The target was a DUF2000 family protein from Providencia huaxiensis.

Target sequence: MIFNPAEHRCAIVVNQDLSNGLVMNAASVIGVSLGNKVNNIVGEDLNSTDNINYPGVIYVPLPILKSPEQYIKEIEVAALKVNEIYVIPFRVC

Starting nanobody sequence: QVQLQESGGGLVQPGGSLRLSCAASGSVSSILLEGWYRQPPGKQREWVATILFNGLPAYADSVKGRFAISRDNAKNTVYLQMNDLKPEDTAVYYCNAQSAYGESWGQGTQVTVSS

A model of the two together, with the target as the first chain:
Amino acid sequence: MIFNPAEHRCAIVVNQDLSNGLVMNAASVIGVSLGNKVNNIVGEDLNSTDNINYPGVIYVPLPILKSPEQYIKEIEVAALKVNEIYVIPFRVC
Amino acid sequence: QVQLQESGGGLVQPGGSLRLSCAASGSVSSILLEGWYRQPPGKQREWVATILFNGLPAYADSVKGRFAISRDNAKNTVYLQMNDLKPEDTAVYYCNAQSAYGESWGQGTQVTVSS
Repeated sequence: MIFNPAEHRCAIVVNQDLSNGLVMNAASVIGVSLGNKVNNIVGEDLNSTDNINYPGVIYVPLPILKSPEQYIKEIEVAALKVNEIYVIPFRVC
Repeated sequence: QVQLQESGGGLVQPGGSLRLSCAASGSVSSILLEGWYRQPPGKQREWVATILFNGLPAYADSVKGRFAISRDNAKNTVYLQMNDLKPEDTAVYYCNAQSAYGESWGQGTQVTVSS
């Protein structure tokens, strides 16, 4: 998939009952998959005047939203039925 | 910053209908998820329905088939159409919006279903 900021938006939805450590881990894992599977979502590298290279990062907002687990299950199934949505599911078992 | 204002609550007979409205103002273009929760008398607040920014809805099992959530993007307003109301639907209904900047709640609107 090729990301287009004029046409696409992204967000991470997590179970509201997870501990902060689990939320951070889930968001990190989803973010790695997002950067690998979605082209054009990571920006250019930056080079400082001191010749230090800073690798590019995501250049659009990636908000983390909280939700009841029931909602996540419902919306995940519904989103898979819509061709315009790219879904990266992640389960903490 | 997003501000939310609910309206449309009231007293209704069992089997009746009401439509709740939640008007959003402020940073409305940043809103990603909107939804309705309710707090029945003496109980904890519970999830009712949610709508994603692309219009995709989800519902709690207790209201599925009777309630419908929708959004009018031109008015920045989310609706909850409540049909076939039952006494157990009596609660204060709150709207919720989530964005990159955080979460906002309305002040709530009372729905009372009584014969």

Every structure and binding effect described here was predicted by computation, not measured.

With L33Q+F53Y, predicted binding weakened relative to the template, meaning the best design so far, here the starting nanobody. In the template, binder L33 in CDR1 lay against target L65 and Y71, and binder F53 in CDR2 rested on target R9. The mutant could not be placed reliably on the target, so its contacts were unknown. A polar glutamine may have suited that hydrophobic patch poorly, but its effect could not be separated from the tyrosine's. Neither mutation was kept.

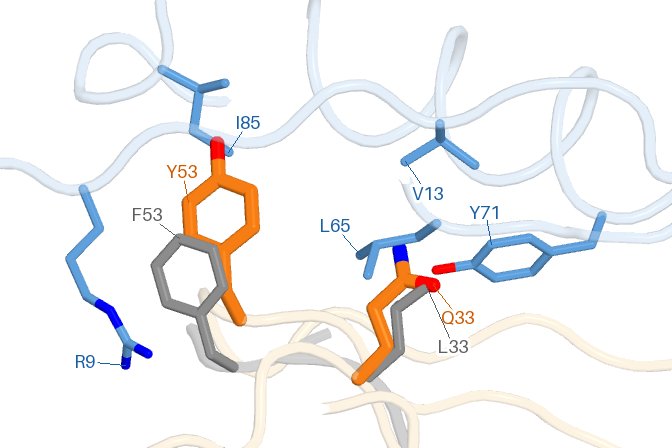
L33Q+F53Y laid onto the template's pose, with old side chains in gray, new ones in orange and target residues, including R9, L65 and Y71, in blue. Here and below, any dashes link polar atoms that lie close in one sampled model; the discussion ignores those that don't recur across predictions.

Relative to the template, T50D+S99R made the modelled interaction weaker. Binder T50 in CDR2 had sat against target Y71, while binder S99 in CDR3 only grazed target P63 and L65. No dependable pose emerged for the mutant. Burying a charge costs it its surrounding water, which may have counted against an aspartate beside the aromatic ring.

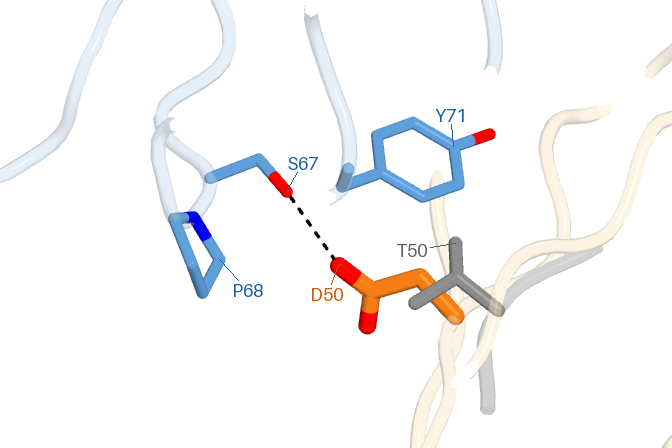
T50D beside target S67, P68 and Y71.

The S29T+T50D mutant was predicted to bind more weakly than the template. Binder S29 in CDR1 had only brushed target R9, and the mutant's position on the target was uncertain. T50D had now lost with two different partners, which cast suspicion on a charge next to target Y71, although it had not been tested alone.

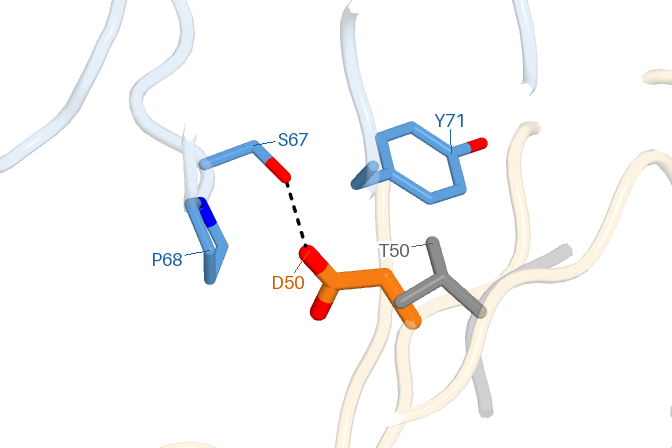
T50D with target S67, P68 and Y71 around it.

Put simply, L32I+E34R was predicted to make the binder stick less tightly. Binder L32 in CDR1 had leaned on target P63 and L65, whereas binder E34 had no lasting contact with the target. The mutant gave no trustworthy complex, leaving the cause open. Isoleucine branches closer to the backbone than leucine, and a charge reversal can disturb the binder itself, so either mutation could have mattered.

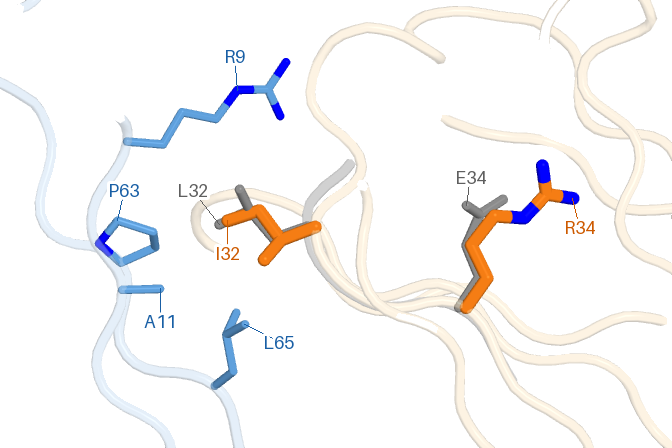
L32I+E34R near target R9, A11, P63 and L65.

With S29M+L33I, computed binding fell below the template's. Binder S29 had been marginal to the interface, while binder L33 had touched both target L65 and Y71. The new contacts could not be established. Since isoleucine is as hydrophobic as leucine, one reading was that shape mattered at position 33, though the methionine may have contributed.

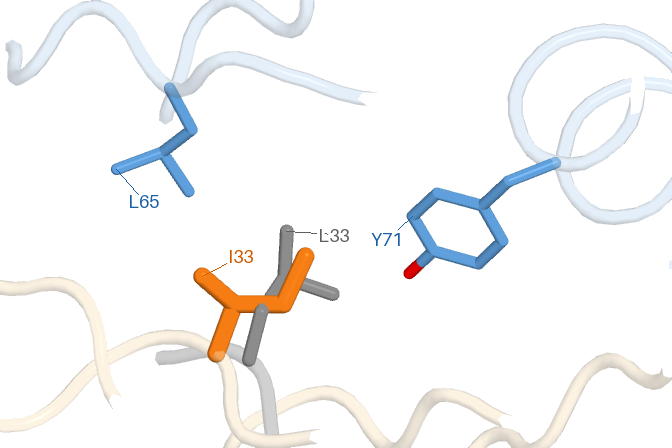
L33I beside target L65 and Y71.

Compared with the template, F53W+Q98D made the predicted interaction weaker. Binder Q98 in CDR3 had lain along target L65 and K66 and hydrogen-bonded to the K66 backbone. Aspartate is shorter and lacks glutamine's side-chain donor, while tryptophan needs more room than the phenylalanine that had met target R9. Without a reliable pose, both remained only possible causes.

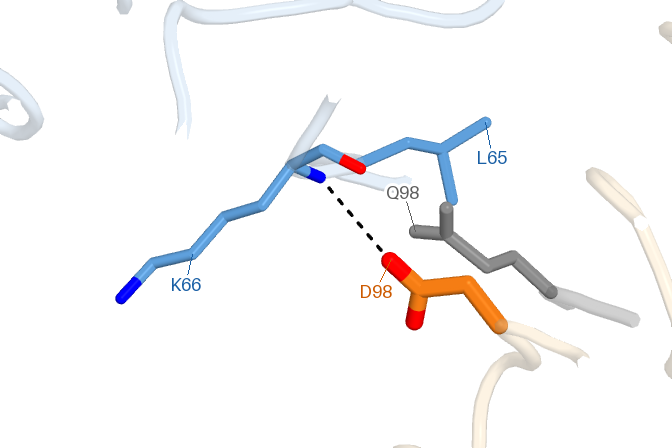
Q98D beside target L65 and K66.

On evaluation, Q98H+G102S was expected to bind more weakly than the template. Binder G102 in CDR3 had made no persistent target contact, and the mutant's placement was unresolved. Histidine may have fitted along target L65 and K66 less well than glutamine, or serine may have restricted a loop that needed glycine's flexibility. The starting nanobody remained the template.

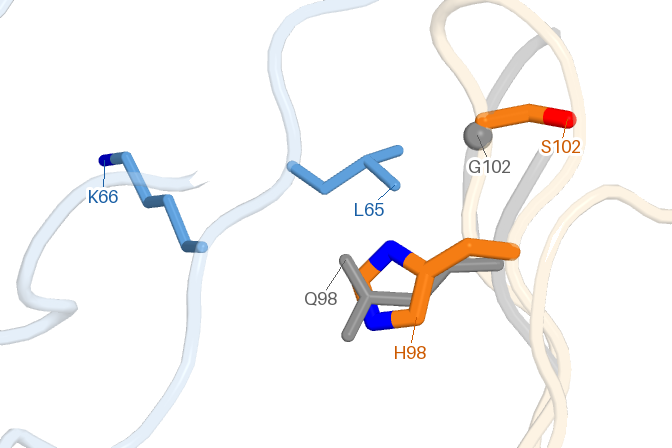
Q98H+G102S near target L65 and K66.

In short, L32D+Y59K made the binder stick far more tightly in the prediction. Binder D32 kept leucine's contacts with target P63 and L65 and added a salt bridge to target R9. In CDR2, binder Y59 had only skimmed target E74, whereas K59 hydrogen-bonded through its backbone to target Q70. Elsewhere, binder L56 lost its contact with target A78.

The salt bridge offered a plausible explanation, because a hydrophobic side chain within reach of an arginine had left a charge pairing unused. Since the mutations came together, however, neither could take sole credit. Both were carried forward in the new template.

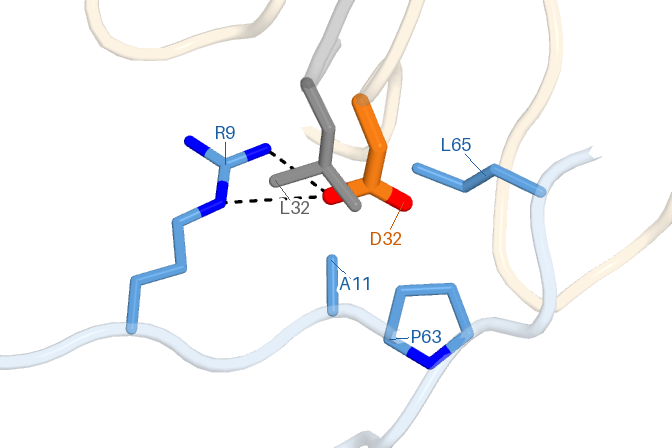
L32D among target R9, A11, P63 and L65.

With S29A+L56G, predicted binding weakened greatly relative to this template. Binder L56 in CDR2 had nestled against I75 and A79 on a target helix, its backbone hydrogen-bonding to target Y71. The mutant had no dependable pose. Glycine removes the hydrophobic side chain and loosens the backbone, which seemed a likelier cause than altering binder S29 at its faint contact with target R9.

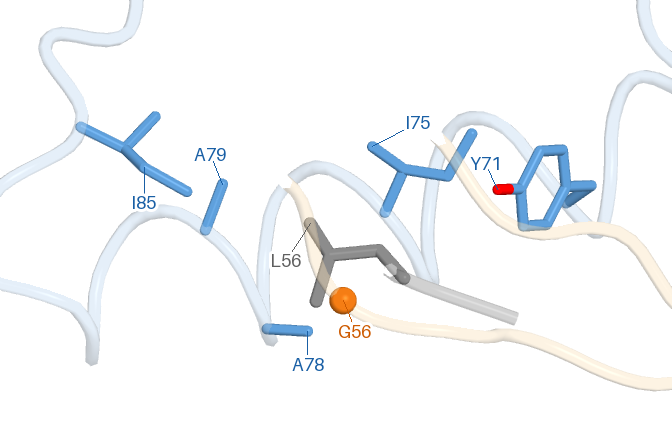
L56G facing target Y71, I75, A78, A79 and I85.

Relative to the template, T50I+A58Y made the computed interaction much weaker. Binder I50 still met target Y71 and also reached P68, while binder Y58 in CDR2 touched target Y71 and E74, as alanine had. Binder F53 even gained a contact with target I85. The losses lay elsewhere: binder L33 parted from target Y71, and target Q70 lost both its contact with the binder's framework residue W47 and its hydrogen bond with binder K59. The larger side chains may have pushed neighbouring parts of the interface apart.

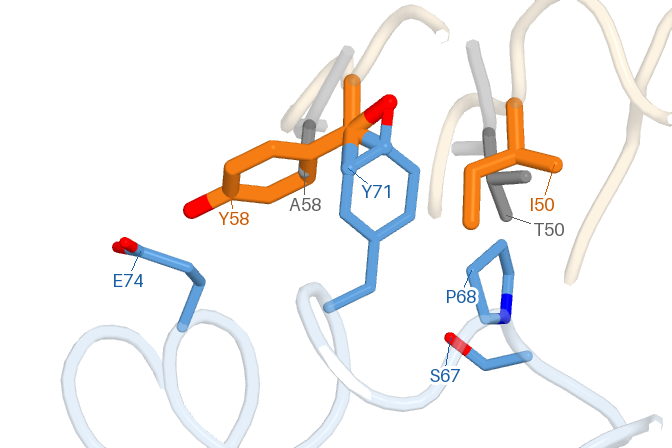
T50I+A58Y beside target S67, P68, Y71 and E74.

The D32L+F53L mutant was predicted to bind far more weakly than the template. It removed two partners of target R9, the carboxylate of binder D32 and the ring of binder F53, and could not be positioned with confidence. The result fitted an important role for the salt bridge, but F53L kept it from being a clean test.

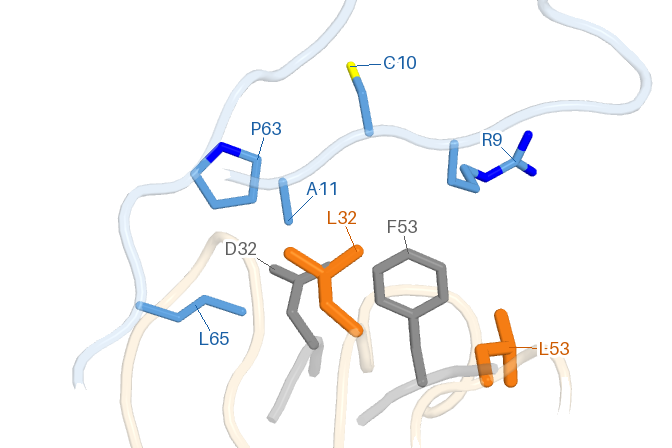
D32L+F53L near target R9, C10, A11, P63 and L65.

Put plainly, F53W+A58F was expected to make the binder hold on much less tightly. Binder F53 had rested on target R9, and the small methyl group of binder A58 had fitted against target Y71 and E74. No reliable complex showed what replaced those contacts. Both mutants with an aromatic ring at position 58 had fared badly, suggesting limited room, though F53W had also appeared in an earlier loss.

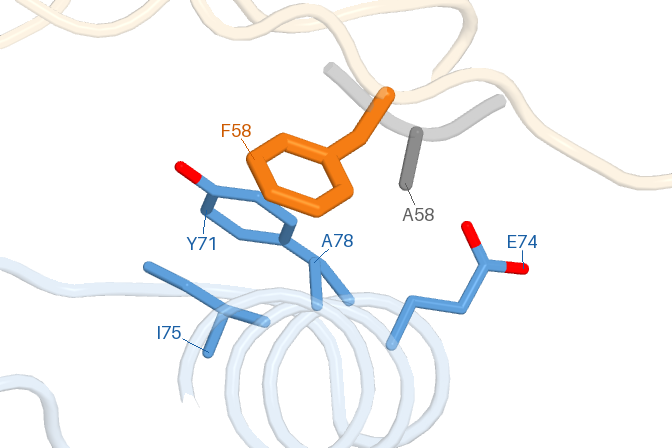
A58F facing target Y71, E74, I75 and A78.

With T50Y+S99F, modelled binding weakened relative to the template. Binder Y50 kept threonine's contact with target Y71 and spread onto S67 and P68. Binder F99 made no steady contact, where serine had lightly touched target P63 and L65. These contacts did not clearly explain the loss, a reminder that touching more of the target need not help.

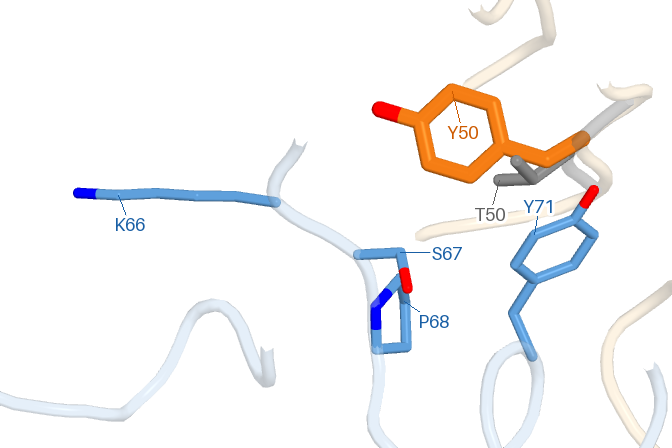
T50Y beside target K66, S67, P68 and Y71.

Against the template, S29Q+L56Y made the predicted interaction far weaker. Binder Q29 lost serine's glancing contact with target R9. Binder Y56 retained the backbone hydrogen bond to target Y71 and the contact with I75, but left A79. Instead it lay against target Y71, E74 and A78 and hydrogen-bonded to the E74 backbone. Binder D61 also ceased to sit near the like-charged target E74. Much of this looked favorable, so the contacts left the large drop unexplained.

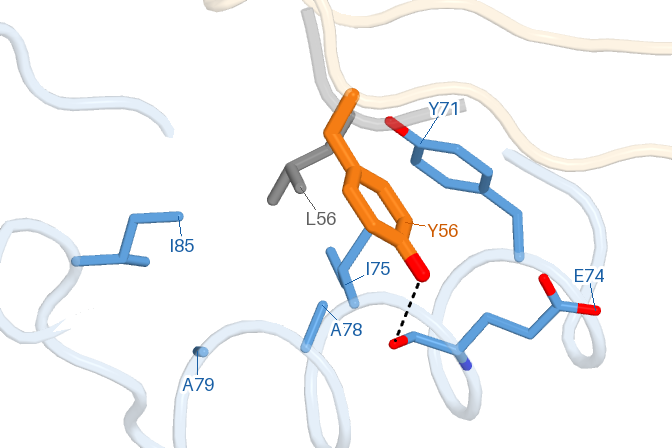
L56Y among target Y71, E74, I75, A78 and A79.

When evaluated, K59Y+Q98H was computed to bind more weakly than the template. Binder Y59 kept the backbone hydrogen bond to target Q70, showing that this bond did not require lysine, and binder H98 still bonded to the backbone of target K66. Binder F53 gained a contact with target A11, while binder A100 came away from target P63. A shift in CDR3 may have been responsible, as may the loss of lysine's charge.

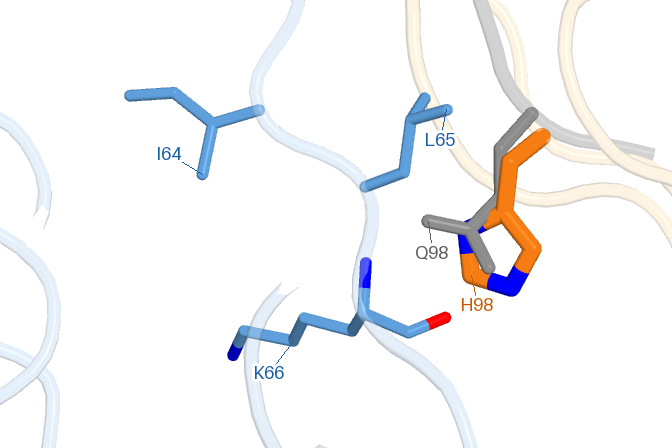
Q98H beside target I64, L65 and K66.

In simple terms, L56M+Q98D made the binder's predicted grip much looser. Binder M56 preserved leucine's contacts and added target I85, binder D98 kept a hydrogen bond to the backbone of target K66, and binder F53 picked up target A11. Nothing in those contacts accounted for the drop. Q98D had now featured in two losses, hinting that a negative charge was unwelcome there.

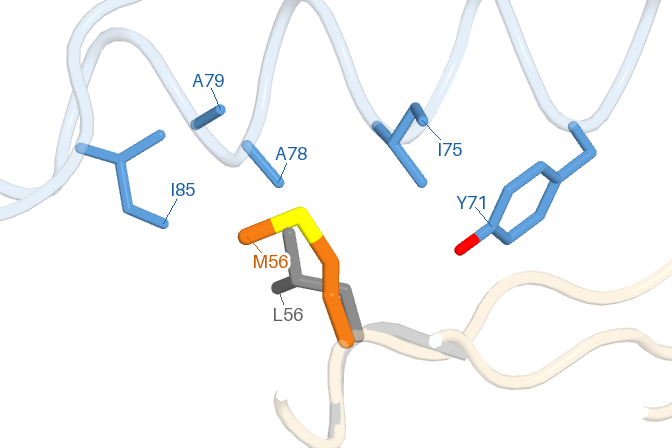
L56M facing target Y71, I75, A78, A79 and I85.

With S30T+P57N, predicted binding improved relative to the template. Binder T30 in CDR1 only grazed target R9, as serine had. Binder N57 in CDR2 lightly touched target Y71 and I75, where proline had brushed Y71 alone. Such faint contacts did not explain the gain. Replacing proline frees the backbone and restores its amide hydrogen, which may have helped CDR2 settle against the helix, but neither mutation was tested alone. Both were kept.

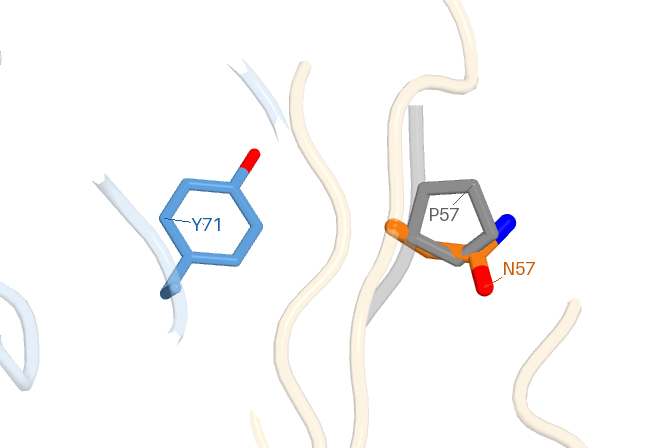
P57N beside target Y71.

The best design overall carried S30T+L32D+P57N+Y59K. It was predicted to bind far better than the starting nanobody, and its interface was modelled with confidence.

Final sequence: QVQLQESGGGLVQPGGSLRLSCAASGSVSTIDLEGWYRQPPGKQREWVATILFNGLNAKADSVKGRFAISRDNAKNTVYLQMNDLKPEDTAVYYCNAQSAYGESWGQGTQVTVSS

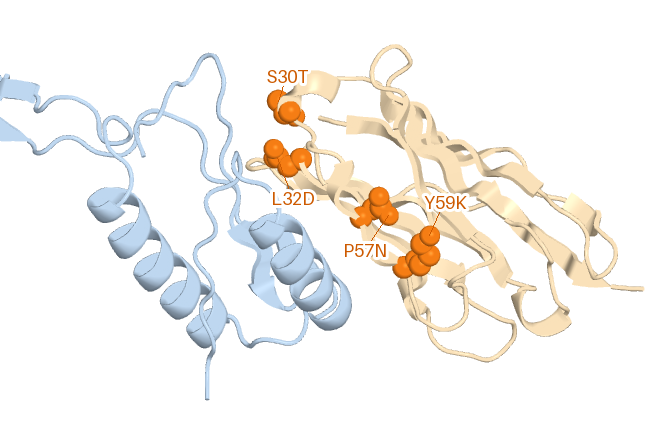
The whole final complex, with the target in pale blue, the binder in pale orange and the side chains that differ from the start as orange spheres.

Around target R9, P63 and L65, the predictions favored a charge pair set among hydrophobic contacts. The binder supplied an aspartate at position 32 for the salt bridge, a phenylalanine at 53 against the same arginine, and a backbone hydrogen bond to it from I31. Binder L33 spanned target L65 and Y71. In CDR3, a neutral glutamine at 98 bonded to the backbone of target K66, and a small alanine at 100 met target P63.

Along the target helix from Q70 to A79, the predictions favored compact binder side chains at 50 and 58, leucine at 56 against target I75 and A79, and the framework's W47 against target P68, Q70 and Y71. The binder's backbone hydrogen-bonded to target Y71 from positions 52 and 56 and to target Q70 from 59. Binder D61 also bonded to target Q70, and binder K64 formed a salt bridge with target E74. The binder's T30, N57 and K59 belonged to the favored combination, though their individual worth was unknown.

The predictions disfavored mutants with aromatic rings at binder positions 50, 56 or 58, aspartate at 50 or 98, or any of the replacements tried for L33, F53, L56 and Q98. Because all mutations came in pairs, these cautions were inferences. Taken together, they favored pairing target R9 with an acidic side chain and avoiding extra bulk against the target helix.